Scientist: The target is adenylate cyclase from a Planctomycetaceae bacterium: MAQTTIGDDAMGLLAQFPVLKKLRISRNQVSDTGLEMLATSARLEELDLSENSLVSDEGFRHLAGMDSMKKLNLWRVSITDFGLEHLSGMIQMQSLNLDNSPVSDAGLVHLAKMQKLSFLHLGSTQITDAGLDHLAGLSSLQDLRVTRTAVTEEGSTRLAEKIPGIAIQLKYIEGE

The starting minibinder is: DEAKERLREAFEERRNEVSEEDFDILSFIIEQLEEEDDDEEDIEENVEFFEEILEKLAERFRERERSGESDESQ

Structure prediction before any mutation:
């Protein structure tokens, strides 16, 4: 079957389903308009929006009411600190992938209420050791990825002292 | 699992009753529904709604065919 490009029309139809908890829409043509159409799916628990390059920070405003969100994959969506503000109410979040997004230390304040967050991928972002201070209260955090950032072993060690048991990956290890 | 099987069967029985664009969208939707790990009641609600959407899209397809013929009449 030829590769089809799923866009905003499919989001409008999916949003009408009475019990829809998981959406995997990676590598598609969803735009801010599609996210607006999806906004009525307030029961979504898992959303993979990775590699949807038409989505902007403005579009994330439409997800702000999805209070059940537990797993959100935004790999290569290019969300910035501004877009992250719209996610700050997702207090059920357990897994958040922001790899390859222009997020800085300032944006991490928007994650502070995600007390259930256990996995966080911040690889290839603009964070530094200073940004890790915003994560120190996330006591459920078990797996933090900060590969290809300015985070150092010193900063990583300081965070680990504040969150016992956290595993922090600083370097991409291929072929170990 | 029975509800998911019924969903796939209903879709396949009516593939030629919708436009190619709607078929692609429905195929994507059914893939999403097949990935749901929900209890049987939740799955059944989604299956029933899929069947409703499929019927609406099939009616729309037939209506466009009739409307197009009307507009082209001499």
């Amino acid at each position: 079957m030829a590769q089809t490009t799923i866009g905003d029309d499919a989001m409008g139809l999916l949003a009408q389903f009475p019990v829809l908890k998981k959406l995997r829409i990676s590598r598609n043509q969803v735009s801010d308009t599609g996210l607006e159409m999806l906004a009525t799916s307030a029961r979504l628990e898992e959303l993979d929006l990775s590699e949807n390059s038409l989505v902007s920070d403005e579009g994330f405003r439409h997800l702000a009411g999805m209070d059940s969100m537990k797993k959100l994959n935004l790999w290569r969506v290019s969300i910035t600190d501004f877009g992250l503000e719209h996610l700050s109410g997702m207090i059920q979040m357990q897994s958040l992938n922001l790899d390859n997004s222009p997020v800085s230390d300032a944006g991490l304040v928007h994650l502070a209420k995600m007390q259930k967050l256990s996995f966080l991928h911040l690889g290839s972002t603009q964070i530094t050791d200073a940004g890790l201070d915003h994560l120190a209260g996330l006591s459920s955090l078990q797996d933090l990825r900060v590969t290809r950032t300015a985070v150092t072993e010193e900063g990583s060690t300081r965070l680990a002292e504040k969150i016992p048991g956290i595993a922090i990956q600083l370097k991409y290890i291929e072929g170990e | 699992d029975e509800a998911k099987e019924r969903l796939r069967e209903a879709f396949e029985e009516r593939r030629n009753e919708v436009s190619e664009e709607d078929f692609d969208i429905l195929s994507f939707i059914i893939e999403q529904l097949e990935e749901e790990d929900d209890d049987e009641e939740d799955i059944e609600e989604n299956v029933e709604f899929f069947e409703e959407i499929l019927e609406k899209l099939a009616e729309r397809f037939r209506e466009r065919e009739r409307s197009g013929e009307s507009d082209e009449s001499q």

Colleague: The structures and binding effects, however plausible, are predictions rather than measurements.

Scientist: Would the binder mutation L33W likely compromise its hold on the target?

Colleague: Yes, the predicted hold weakens. L33, in the binder's second helix, rests against target F17, whereas tryptophan finds no stable contact. Binder F28 and Q32 also lose target L14, and the salt bridge to target R24 shifts from E35 to E34. The large ring may fit poorly and disturb its neighbours.

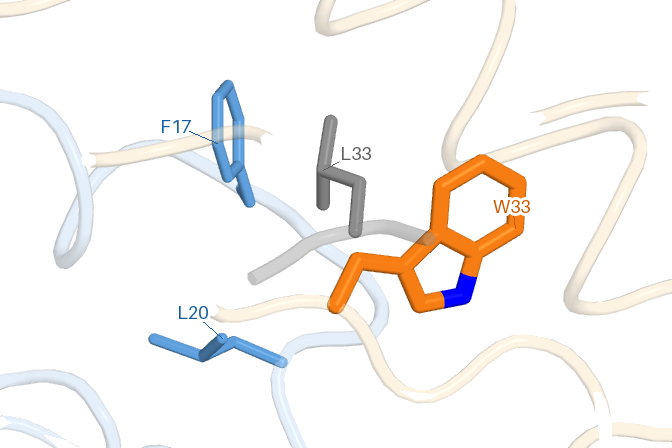
L33W beside target F17 and L20, with the old side chain gray, the new one orange and target residues blue. Only one of the repeated predictions is pictured each time, with dashes for its possible hydrogen bonds; the text follows the consensus of the predictions, so the two can differ.

Scientist: Briefly: E45T and binding?

Colleague: No real effect is predicted. In the third helix, E45 only grazes target P18 and V19. Threonine settles against P18, but that small nonpolar contact seems to add little, so the parent sequence stays.

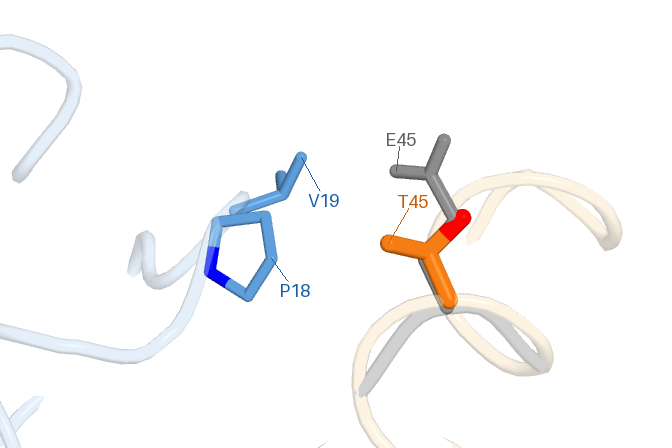
E45T with target P18 and V19.

Scientist: What do F23N, I25G and L33M together do to affinity?

Colleague: They lower predicted affinity sharply. All lie in the second helix, where F23 has no lasting contact, I25 meets target A10 and L33 meets target F17. The variant cannot be placed reliably, so its contacts are unknown. Glycine removes a hydrophobic side chain and tends to destabilize helices, but the mutations cannot be judged separately.

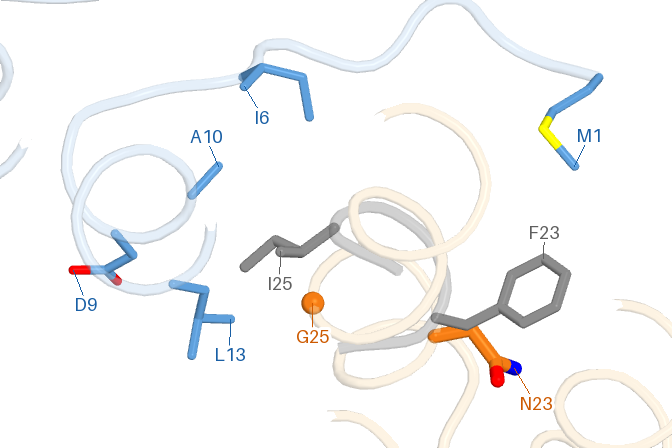
I25G and F23N laid onto the parent's pose, near target I6, D9, A10 and L13.

Scientist: In the model, does E45Q tighten or loosen the complex?

Colleague: Neither; the modelled complex is about as stable. Glutamine skims target P18 and V19 just as glutamate does. Together with E45T, this suggests the charge at this peripheral position matters little.

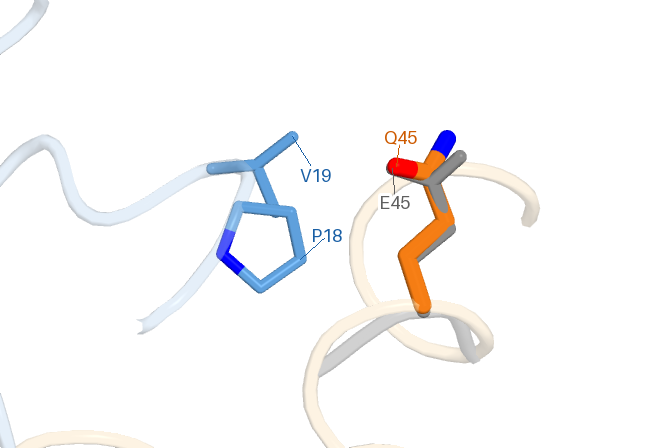
E45Q with target P18 and V19.

Scientist: Is combining D24Y, L33Y and E35Q harmful or helpful?

Colleague: Harmful, the prediction suggests. In the parent sequence, D24 brushes target I6, L33 contacts target F17, and E35 pairs with target R24. Glutamine cannot keep that ionic pairing, and tyrosine may crowd position 33 as tryptophan seems to. With no dependable pose, both explanations are conjecture.

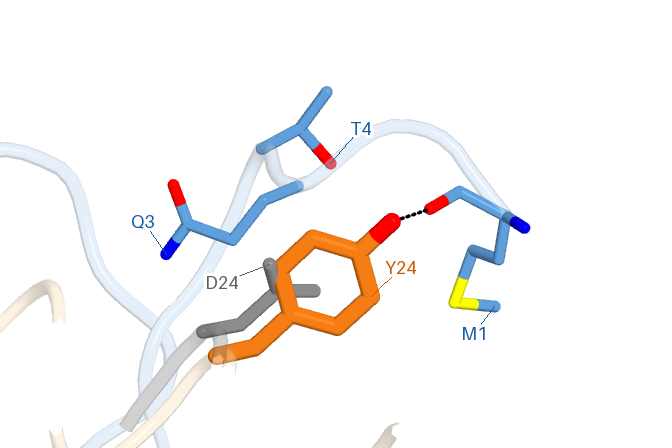
D24Y with target M1, Q3 and T4.

Scientist: I25E, Q32R and L33H would impair recognition of the target. True?

Colleague: True, predicted recognition suffers badly. I25 and L33 normally cover target A10 and F17, while Q32 lies against target L14 and L23 and hydrogen-bonds to the R24 backbone. The new arrangement is uncertain, but burying charged or polar groups against such a hydrophobic surface is probably costly.

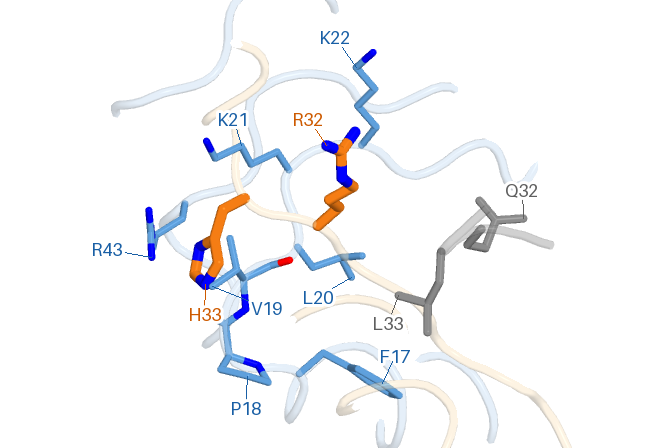
Q32R and L33H laid onto the parent's pose, with target F17 through K22 and R43.

Scientist: Would E36A likely compromise the hold?

Colleague: Unlikely; the computed hold stays about the same. E36, in the loop after the second helix, lies along target L20, K21 and K22 and hydrogen-bonds to the backbone of those lysines. Alanine gives all that up, and binder Q32 loses target L14. The contacts do not explain why this is tolerated. The parent sequence keeps E36.

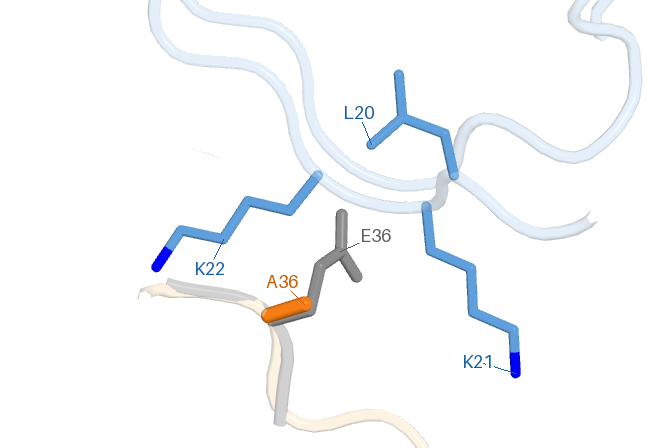
E36A with target L20, K21 and K22.

Scientist: Briefly: E36Q and binding?

Colleague: It improves predicted binding, and Q36 enters the parent sequence. Glutamine keeps the hydrogen bonds to the backbone of target K21 and K22 and the packing against L20 and K22, though not against K21. A neutral amide may make those bonds at a lower cost in shed water than a carboxylate. That cost could also explain why glutamate does no better than alanine.

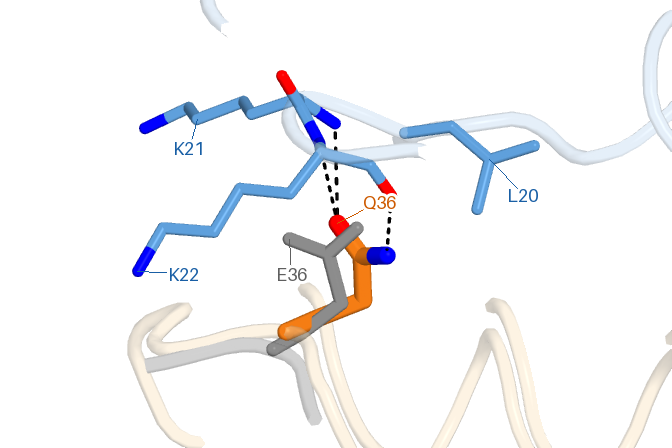
E36Q with target L20, K21 and K22.

Scientist: What do Q32F, Q36K and F50A do to affinity?

Colleague: They lower expected affinity greatly, leaving no trustworthy pose. Phenylalanine's side chain cannot replace Q32's hydrogen bond to the target R24 backbone. Lysine brings positive charge toward target K21 and K22, and alanine removes a third-helix ring that touches target F17. Any of these could contribute.

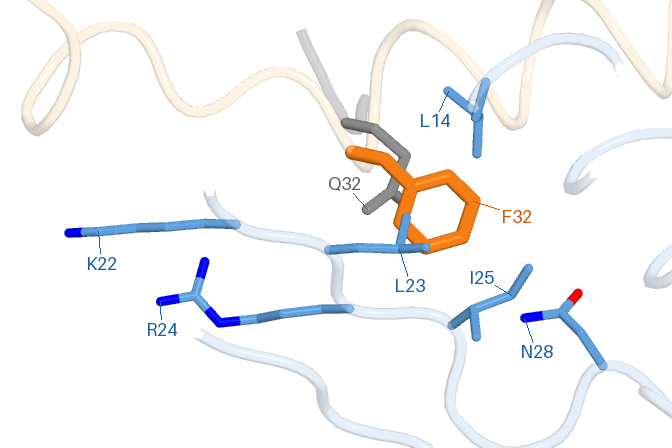
Q32F with target L14, K22, L23, R24, I25 and N28.

Scientist: Do E21T, Q36Y and F50M tighten or loosen the modelled complex?

Colleague: They loosen it considerably in the model. Binder position 21 makes no lasting contact either way, and M50 still reaches target F17. Y36 leans on target K22 but loses L20 and the backbone hydrogen bonds. Binder I25 gains target D9 and F28 gains target N28, while F28 and Q32 leave target L14. This suggests a shifted second helix, though no single mutation can be blamed.

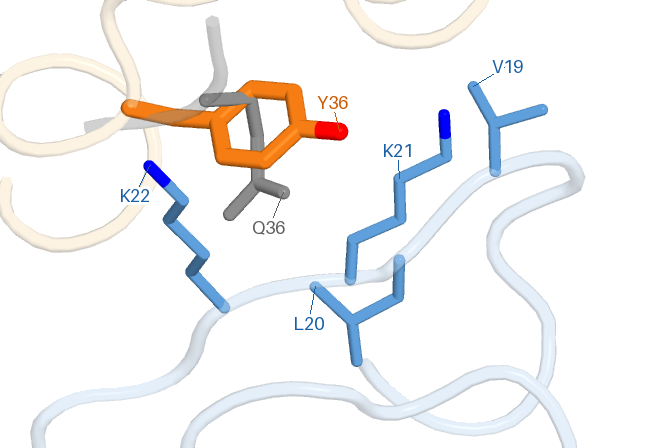
Q36Y with target V19, L20, K21 and K22.

Scientist: Are L33E, Q36Y and D42Y harmful or helpful together?

Colleague: Very harmful, by prediction. L33E puts a charge where leucine meets target F17, Q36Y removes the amide that bonds to the target backbone, and D42Y adds third-helix bulk beside target V19. These are plausible liabilities only, since the variant's placement is unresolved.

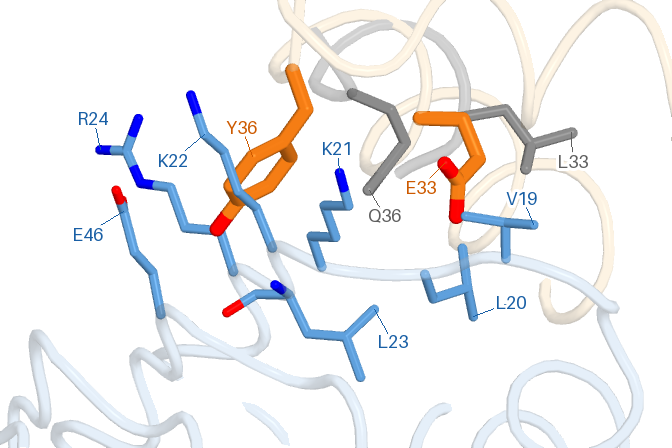
Q36Y and L33E laid onto the parent's pose, with target V19 through R24 and E46.

Scientist: E5D would impair recognition. True?

Colleague: Not true; predicted recognition stays steady. Position 5 is in the first helix, and neither acid engages the target, so shortening the side chain presumably goes unnoticed at the interface.

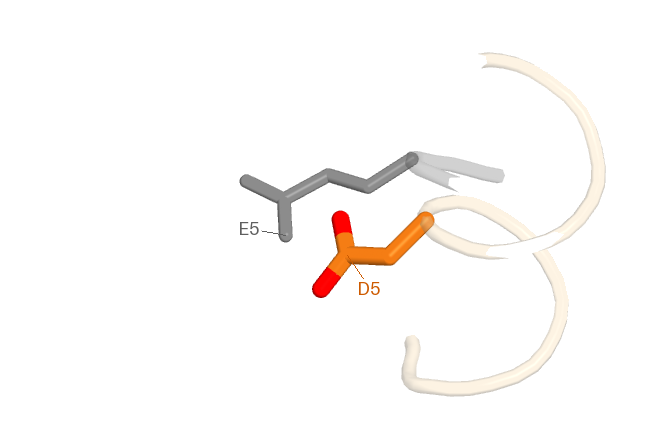
E5D, with no target residue close enough to draw.

Scientist: Would E35A likely compromise the hold?

Colleague: Unlikely; the modelled hold hardly changes. Although E35 forms a salt bridge with target R24 in the starting design, it only brushes K22 and R24 in the current parent, as does alanine. That pairing looks dispensable.

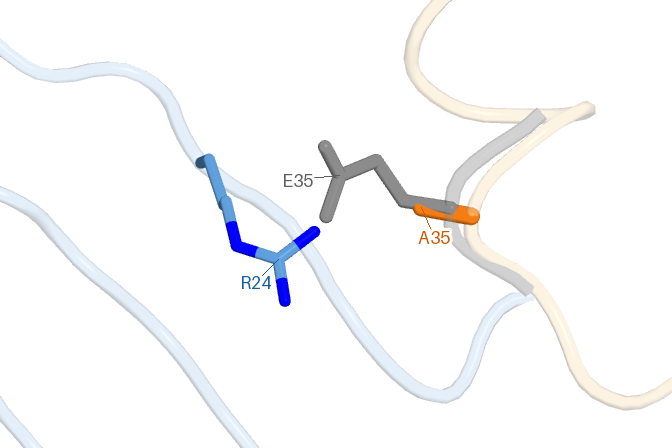
E35A with target R24.

Scientist: Briefly: Q36K alone and binding?

Colleague: It impairs predicted binding. Lysine loses glutamine's packing and its hydrogen bonds to the backbone of target K21 and K22, keeping just a glancing contact with K22. Repulsion from those lysines may keep it away. Q36 stays.

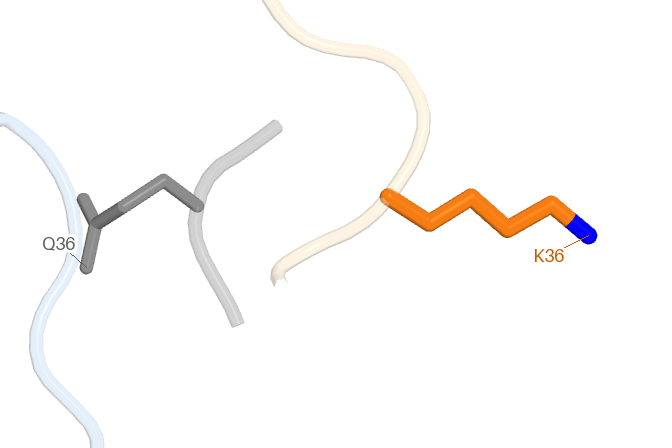
Q36K with the old binder laid onto the new pose and no target residue close enough to draw.

Scientist: What does E21S do to affinity?

Colleague: Nothing meaningful; computed affinity holds steady. Neither glutamate nor serine at this second-helix position has a persistent partner on the target, which probably explains the indifference.

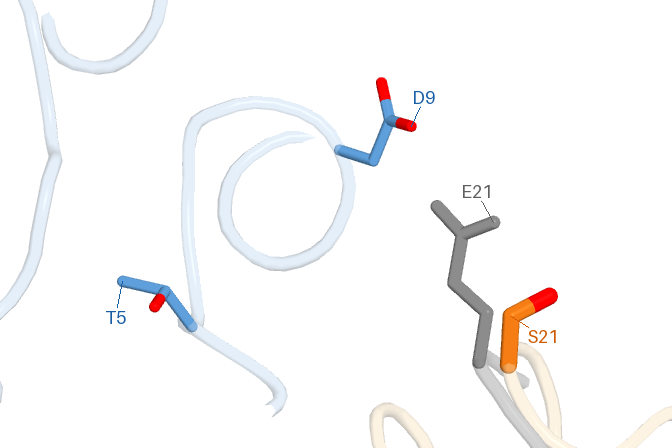
E21S with target T5 and D9.

Scientist: In the model, does D37E tighten or loosen the complex?

Colleague: Neither, as modelled. This binder loop residue forms a salt bridge with target K22 either way. The longer glutamate also lies against that lysine, without evident benefit.

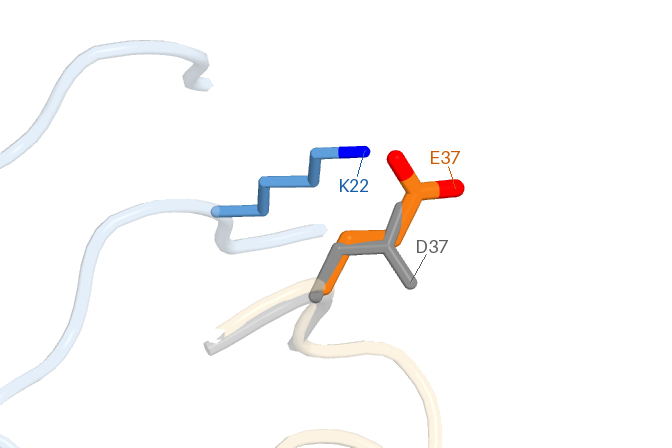
D37E with target K22.

Scientist: Is D24S harmful or helpful?

Colleague: Neither, going by the prediction. Aspartate grazes target I6, and serine grazes T4 and I6, contacts probably too light to matter. The parent sequence still carries only E36Q.

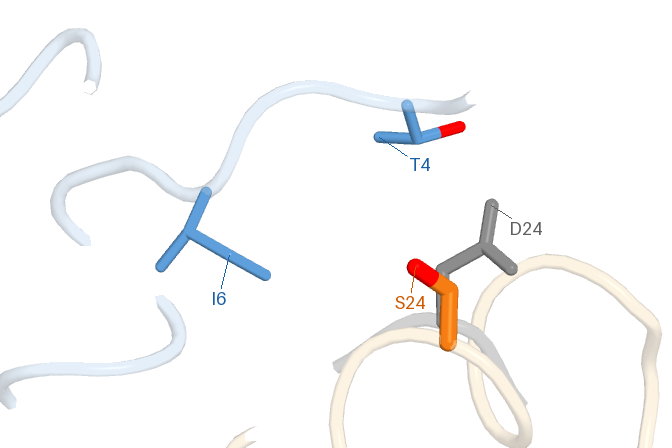
D24S with target T4 and I6.

Scientist: D42E, F49V and E52R would impair recognition. True?

Colleague: Not true; predicted recognition improves greatly, and all three join the parent sequence. They sit in the third helix. E42 keeps the contact with target V19 and makes a salt bridge to K21 that D42 lacks in the preceding parent, perhaps through longer reach. V49 retains target Q16 and F17 but releases P18. Position 52 has no stable contact before or after, so any effect of arginine may be indirect. Binder F28 also loses target L14, and Q36 stops packing against target K22. The salt bridge is an appealing explanation, but no variant isolates it.

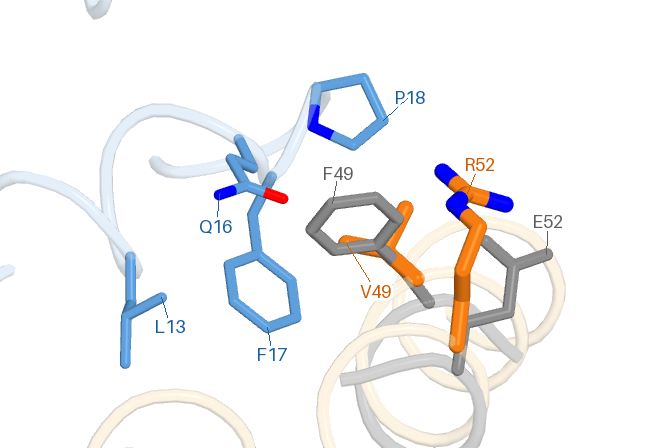
F49V and E52R with target L13, Q16, F17 and P18.

Scientist: Which design is best overall?

Colleague: The one carrying E36Q, D42E, F49V and E52R, predicted to bind far better than the start and with a confidently modelled interface: DEAKERLREAFEERRNEVSEEDFDILSFIIEQLEEQDDDEEEIEENVEVFERILEKLAERFRERERSGESDESQ

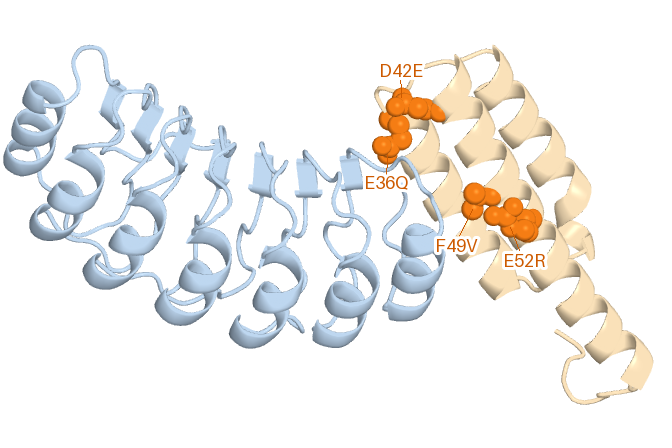
The final complex, with the target pale blue, the binder pale orange and side chains that differ from the start as orange spheres.

Scientist: What does this target want from a binder?

Colleague: The predictions favor hydrophobic cover around target F17, supplied by binder I29, L33, V49, F50 and I53, with binder I25 and F28 extending it toward target A10 and I6. Alongside, they favor neutral amides that hydrogen-bond to the target backbone: Q32 to R24, Q36 to K21 and K22, and N46 to V19. Glutamate at binder position 42 complements target K21, although its benefit is seen only together with V49 and R52.

Binder positions 5, 21, 24, 35, 37 and 45 tolerate the single mutations tried. The predictions argue against tryptophan at 33 and lysine at 36 and, with less certainty about the cause, against combinations that strip or charge the hydrophobic face or replace the backbone-binding glutamines with aromatic rings.